Student: The target is a nucleotidyltransferase domain-containing protein from Cytophagia, with this sequence: MTDVQAIIELAKDKLVAVYHPLAIYLFGSYAWGEPNKYSDLDFMIIVNDEDELERPESYRGYEALFGLKMATDLLINRKSDFIKRSLHRSTLHYKIYKEGIKLYGDI

The starting binder is an antibody Fv: VH: QVQLQQSGPELEKPGASVKISCKASGYSFIYNIMNWVKQSHGKSLEWIGLIRAGNDKTSYNQKFRGKATLTVDKSSSTAYMDLLSLTSEDSAVYFCARSDLEDLGLAYWGSGTPVTVSS VL: DIELTQSPAIMSASPGEKVTMTCSASSSVNNMHWYQQKSGTSPKRWIYDTSSLASGVPGRFSGSGSGNSYSLTISSVEAEDDATYYCQQKKDNISTFGSGTKVEIK

Predicted starting complex, target first:
């Protein structure tokens, strides 16, 4: 397992512990592009519609990932919102659903 | 220890198709970017294309579009290459080779699958 | 597609000699990888990310370059270095190999 893959797995485990999500996707350059040493790790975290989320929704995620050796970008969506947006071919959500790497769970 | 086990030699007639397999072990398959490389006897290496096991996204050398089709089966950690409408020019050794999410080259190589197309 | 031109195509060297081979890209690339292939075997990653040696590669090998010009140098060749060396790059999810430099040790 490479250093980047180990970092991705560690981040995924921490995010699962924080959000107890339905699914987590890796997106952005590490999923579909040309990453370099300055590229962020981009995560979409999909939670139950009924989940109570403290605002801003990503704060707990960033706190849990403090000290991770790579910068991260976190998006949190409720399942219904993610699915609705992913139906429109021009959205990032569509691209994540079609070309993202599913690290955890299923929707 | 990462290993790539390729299917055995193929002998085919012109016009036939062949499907070559490459089973990966010792590593998480969803991070695998499987590359396929052609080497005709006594010739240089020629990149055919790649497939990202995590999302099935493919990229092809333009010369091989319509000739090669790349797929993966996550449940068996196996990558496949289909070669269509074989001609004698398709006779070669075909390698699978793994790269990772970062571009650090092709770290692991299969032993190659010889394909011979004879009249 | 980015073309990689390797030079020379074939070279001979005696043990102890310094050899340098080049890989020129038709347009700028971010890095270059190198593979050693001995007859009848699979290629092996030899140098990656321009200058990093793969595991088990002797210290007499080095890689350098930037933009569209890259090289592999063997500071003092040994008989076991008799092989073909290929450069390779990846940009925009399209990869290309150079045509190879065959090194013959006499």

Where do they meet?

Tutor: Antibody residues carry HC or LC, for heavy or light chain, numbered sequentially along each; unlabelled residues are the target's. The site spans helical V4, Q5, I8 and E9, helical Y30 to W32, the G33 to K37 loop, E99, and strand residues L26 and I101 to L103. All three HC CDRs and CDR-L3 reach it. Every structure and change in binding here is computed, not measured. Each variant is compared with the template, the best design so far.

Student: What does LC D92E do?

Tutor: It ranks about the same, so the template stays. This CDR-L3 position hydrogen-bonds to E34 through its backbone, which a longer side chain leaves intact.

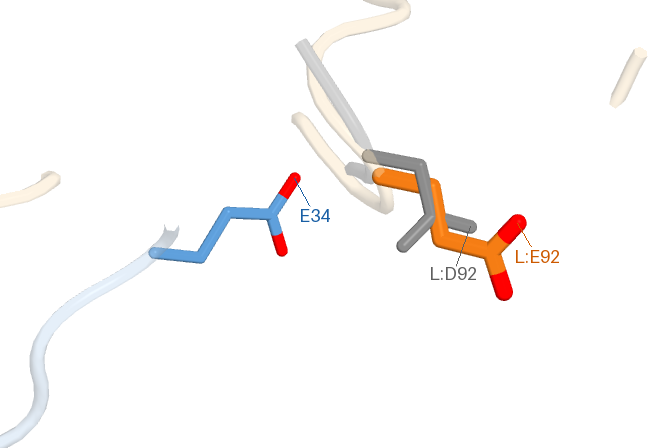
LC D92E beside target E34, with the old side chain gray, the new one orange and the target blue. Dashes in these pictures mark polar contacts in a single prediction; only those that persist from model to model count as bonds in the text.

Student: And HC Y27N with LC K90G?

Tutor: That variant ranks far worse and is dropped. HC Y27 in CDR-H1 rests on M1, and LC K90 in CDR-L3 grazes E34. The variant has no reliable pose, so its contacts cannot explain the loss.

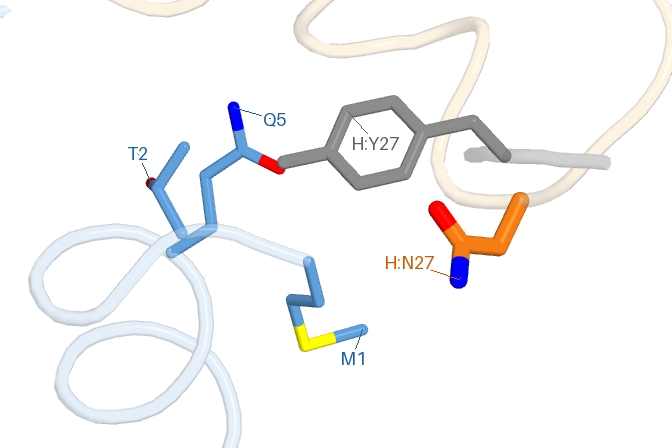
HC Y27N overlaid on the earlier pose, with target M1, T2 and Q5.

Student: What about HC Y27N alone?

Tutor: It ranks better and becomes the template. Asparagine only brushes M1, and LC N93 loses a hydrogen bond to the W32 backbone, so the contacts do not explain the gain. The preceding loss therefore seems to stem from LC K90G or the combination.

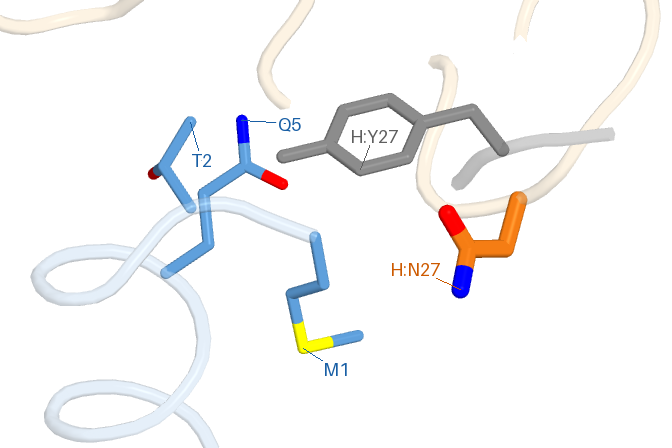
HC Y27N with target M1, T2 and Q5.

Student: How do HC I30F and HC R98Q fare?

Tutor: The pair is predicted to bind more weakly and is not kept. Phenylalanine in CDR-H1 lies against I101 as isoleucine does, but glutamine in CDR-H3 loses arginine's light contact with Q5. HC N55 also stops packing against E99, and HC D103 comes near E34, a like charge. Either substitution could be responsible.

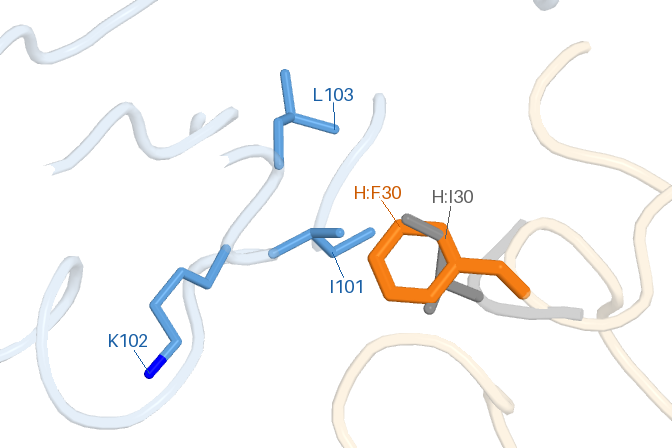
HC I30F with target I101, K102 and L103.

Student: Suppose we take HC R52G with HC E102P.

Tutor: This ranks worse, leaving the template unchanged. HC R52 in CDR-H2 lies against W32 and hydrogen-bonds to the G33 backbone; glycine does neither. Proline in CDR-H3 keeps the contact with V4, and HC L101 gains a backbone hydrogen bond to T2. The missing arginine is the likelier cause, though proline may also constrain the loop.

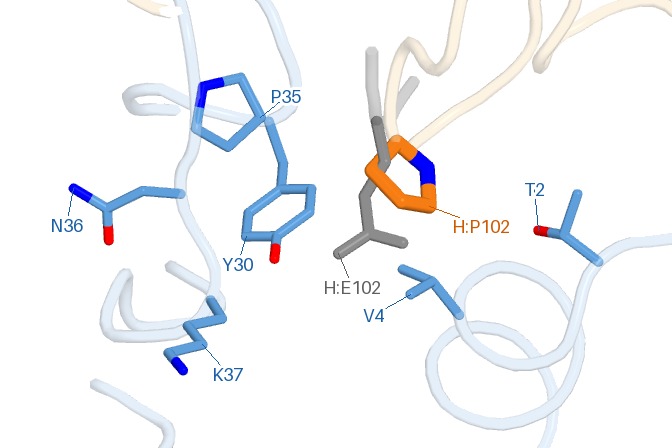
HC E102P with target T2, V4, Y30, P35, N36 and K37.

Student: And HC E102L with LC K90G?

Tutor: Together they are predicted to be tolerated, with no real change, and the template stays. Leucine extends the contact from V4 to Y30, P35 and N36, while glycine loses the faint touch on E34. A gain and a cost may cancel, or both substitutions may be neutral here.

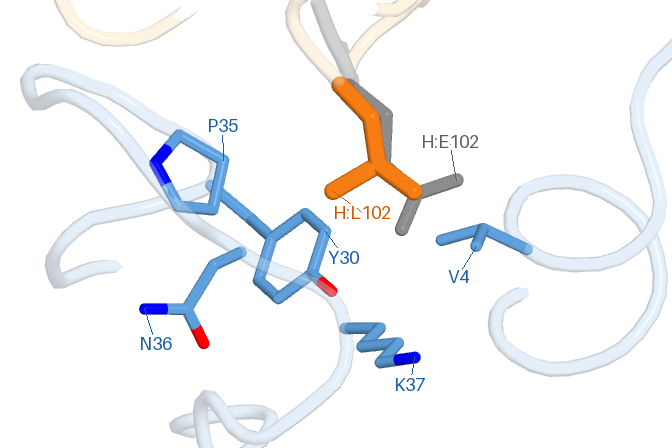
HC E102L with target V4, Y30, P35, N36 and K37.

Student: What happens with HC L101D?

Tutor: It is predicted to be severely damaging and is discarded. This CDR-H3 leucine lightly touches I8, L26, Y30, P35 and I101, a largely nonpolar patch. Aspartate gives no dependable pose, plausibly because a charge there would shed water without finding a partner.

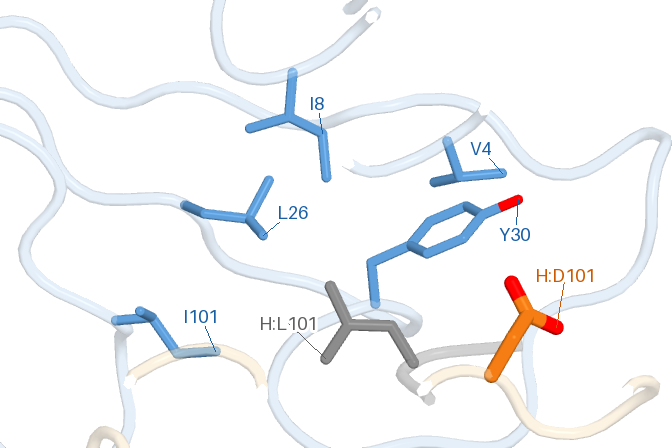
HC L101D overlaid on the earlier pose, with target V4, I8, L26, Y30 and I101.

Student: How about HC S28N and HC G54Y?

Tutor: They rank far worse, with no trustworthy pose, and are dropped. HC S28 in CDR-H1 skims M1 and Q5, and HC G54 in CDR-H2 skims G100 and I101. A tyrosine ring may not fit where glycine sits so close, but the pair does not isolate that effect.

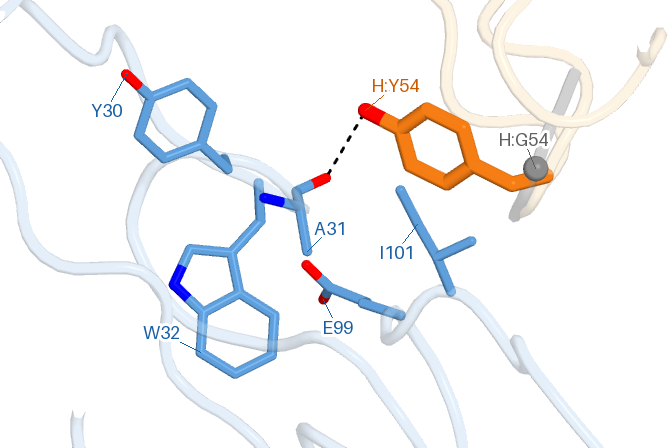
HC G54Y with target Y30, A31, W32, E99 and I101.

Student: What of HC Y31M with LC K90P?

Tutor: Weaker binding is predicted, so the template holds. HC Y31 in CDR-H1 covers Q5, I8, E9 and L103 and hydrogen-bonds to E9. Methionine keeps Q5 and I8 but trades the rest for L26 and I101. Proline still grazes E34, yet LC N93 loses its backbone bond there, perhaps because the loop is reshaped. New contacts from HC R98 to Q5 and HC L104 to E34 apparently do not compensate.

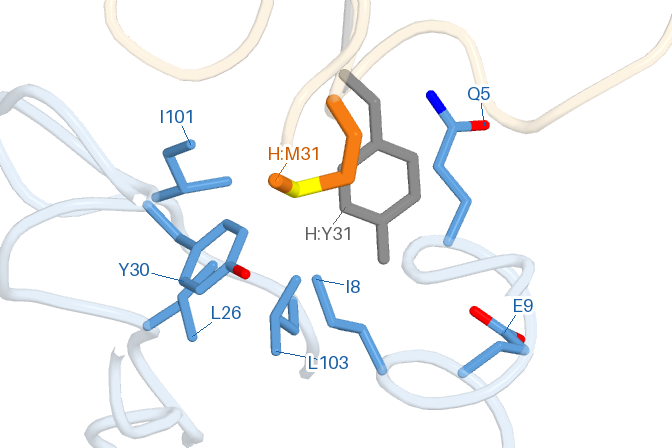
HC Y31M with target Q5, I8, E9, L26, Y30, I101 and L103.

Student: And HC K57I with LC N93Q?

Tutor: This variant is predicted to bind more tightly and becomes the template. Isoleucine in CDR-H2 gives up lysine's salt bridge to E99, but still lies against that residue and adds W32. Glutamine in CDR-L3 keeps the backbone bond to E34. Covering a tryptophan may be worth more than a salt bridge competing with water, though either substitution could contribute.

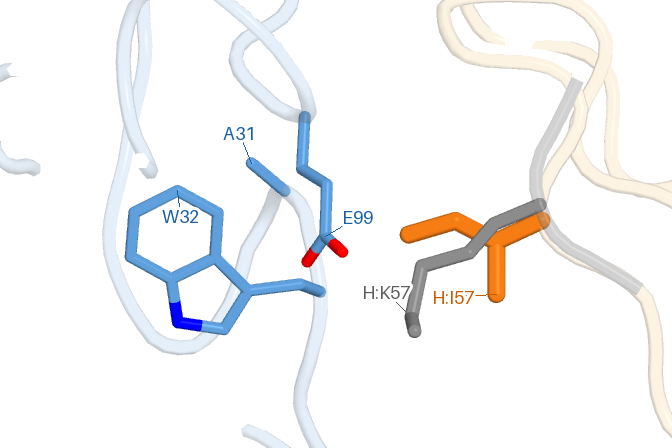
HC K57I with target A31, W32 and E99.

Student: What comes of HC N27T and HC R98E?

Tutor: They rank far worse and are set aside. In the template, HC N27 brushes M1 and HC R98 hydrogen-bonds to Q5. Neither replacement holds a steady contact, and the antibody shifts on the target. Reversing a charge at a site bearing acidic D3, E9 and E34 is a plausible cause.

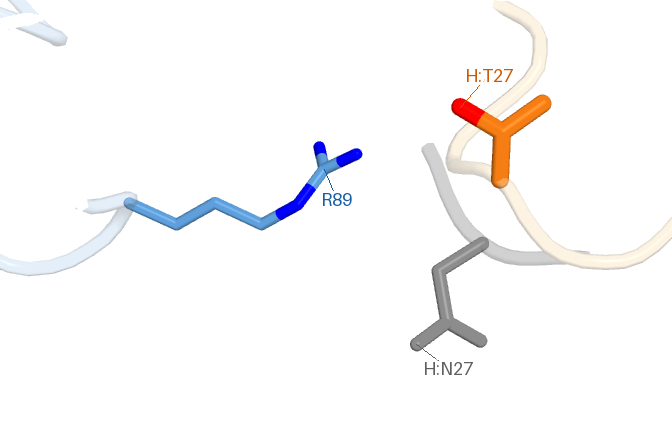
HC N27T, with the old binder overlaid on the new pose and target R89 drawn.

Student: What about HC Y31L with HC E102L?

Tutor: The pair is predicted to be advantageous and gives the new template. HC L31 contacts Q5, I8 and I101, giving up E9 and L103. HC L102 loses the hydrogen bond that glutamate makes to Y30 in the preceding template, but spreads across V4, Y30, P35, N36 and K37. Nonpolar packing seems to outweigh the lost hydrogen bonds, although neither leucine is tested alone.

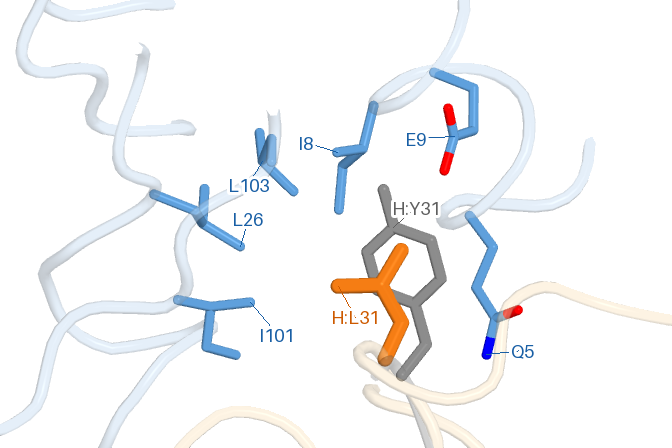
HC Y31L with target Q5, I8, E9, L26, I101 and L103.

Student: And HC S28R with HC L31R?

Tutor: Much weaker binding is predicted, and neither is kept. HC S28 lightly touches Q5 and E9, while HC L31 sits against Q5, I8 and I101. No credible pose emerges. E9 might seem to invite arginine, but a long, charged side chain probably suits the two isoleucines poorly.

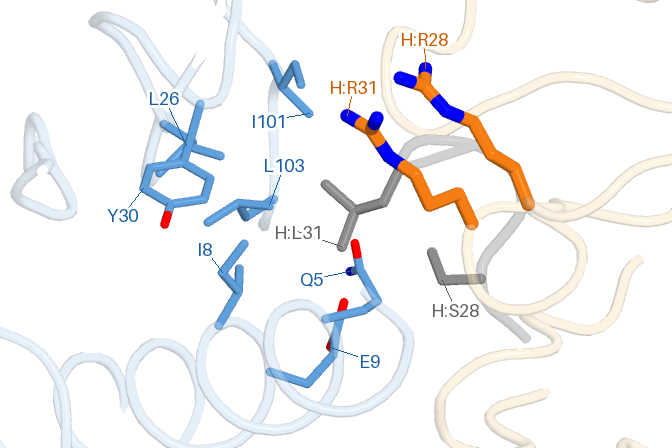
HC L31R and HC S28R with target Q5, I8, E9, L26, Y30, I101 and L103.

Student: How do HC L31I and HC R98I compare?

Tutor: They rank far worse, so the template stays. HC I31 keeps only Q5, losing I8 and I101, perhaps because it branches closer to the backbone than leucine. HC I98 loses the hydrogen bond to Q5, and HC N55 leaves I101. HC N27 and HC L101 pick up contacts with Q5, evidently too little to compensate.

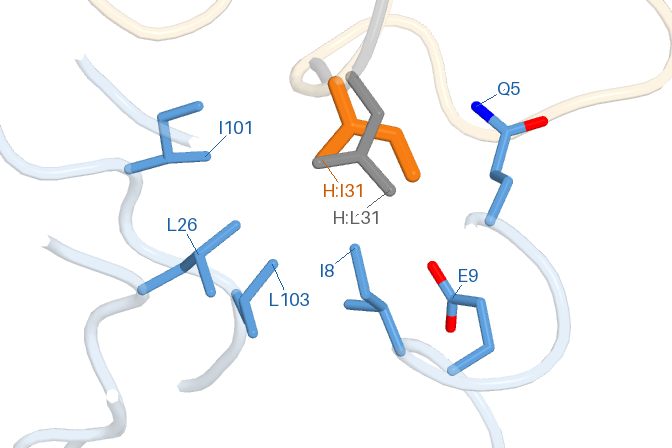
HC L31I with target Q5, I8, E9, L26, I101 and L103.

Student: What do HC N55H and HC L101Y do?

Tutor: The combination is predicted to be severely damaging and is dropped. HC N55 in CDR-H2 hydrogen-bonds to the backbones of A31 and E99 and lies against E99 and I101; HC L101 rests on Y30. The pose becomes uncertain, but both rings may be too bulky for these positions.

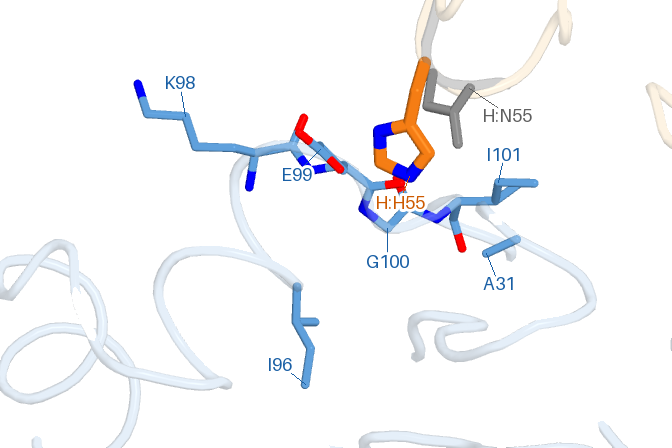
HC N55H overlaid on the earlier pose, with target A31, I96, K98, E99, G100 and I101.

Student: And HC N55D with HC L101V?

Tutor: These also rank far worse, without a reliable pose, and are not kept. Aspartate lacks asparagine's hydrogen-bond donor and would bring negative charge beside E99, while the shorter valine may not reach Y30. Either could explain the loss.

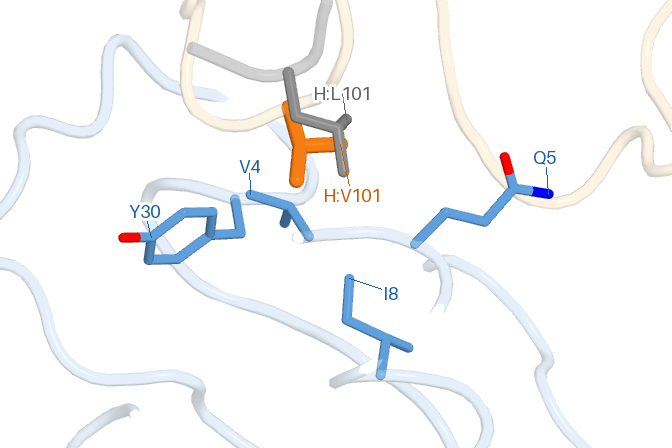
HC L101V with target V4, Q5, I8 and Y30.

Student: What about HC L102N with LC D92K?

Tutor: The variant ranks worse, and the template stands. Asparagine exchanges leucine's broad packing for a hydrogen bond to Y30. Lysine keeps the backbone bond to E34 and removes the like charge beside it, while HC S28 gains a hydrogen bond to E9 and HC L101 contacts Q5. Since those changes look helpful, the lost packing is the likelier cause.

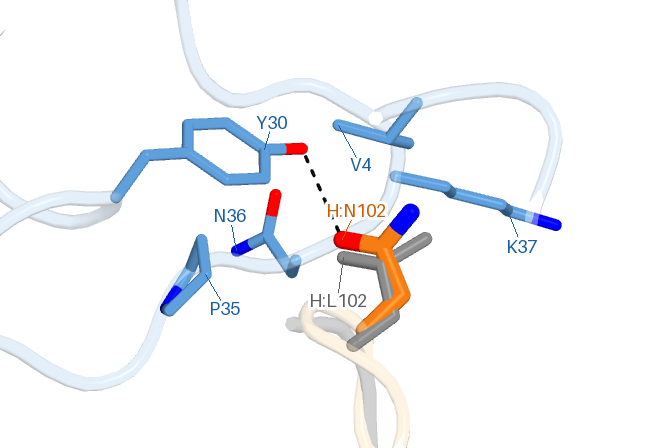
HC L102N with target V4, Y30, P35, N36 and K37.

Student: Which design is best overall?

Tutor: The one carrying HC Y27N, HC Y31L, HC K57I, HC E102L and LC N93Q. It ranks far better than the start, with a confidently predicted interface: VH: QVQLQQSGPELEKPGASVKISCKASGNSFILNIMNWVKQSHGKSLEWIGLIRAGNDITSYNQKFRGKATLTVDKSSSTAYMDLLSLTSEDSAVYFCARSDLLDLGLAYWGSGTPVTVSS VL: DIELTQSPAIMSASPGEKVTMTCSASSSVNNMHWYQQKSGTSPKRWIYDTSSLASGVPGRFSGSGSGNSYSLTISSVEAEDDATYYCQQKKDQISTFGSGTKVEIK

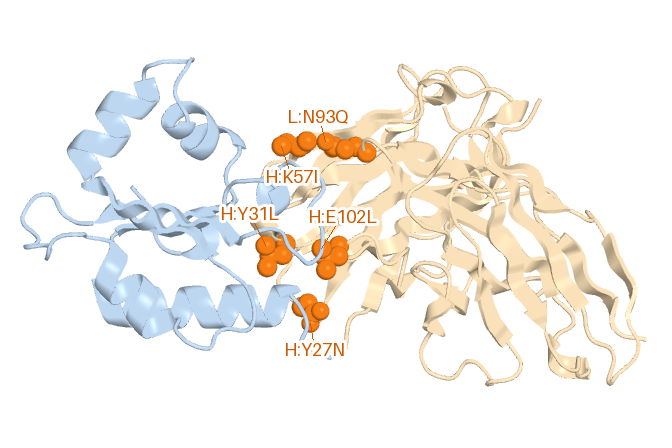
The whole final complex, target pale blue and binder pale orange, with side chains that differ from the start as orange spheres.

Student: So what does this target want from a binder?

Tutor: The predictions favor medium-sized nonpolar side chains: HC L31 against I8 and I101, HC L101 against Y30, HC L102 between V4 and the P35 loop, and HC I57 on W32, with HC I30 covering I101 and L103. Around them, the favored designs keep HC R52 bonded to the G33 backbone, HC N55 to the A31 and E99 backbones, and HC R98 to Q5. LC positions 92 and 93 hold E34 through their own backbones and appear more forgiving. At HC position 27, asparagine is preferred to tyrosine, for unclear reasons.

The clearest thing to avoid is aspartate at HC position 101. With less certainty, because the evidence comes from pairs, the predictions also disfavor arginine or isoleucine at HC position 31, bulk at HC position 54, replacing HC R52, HC N55 or HC R98, and trading the packing of HC L102 for a hydrogen bond.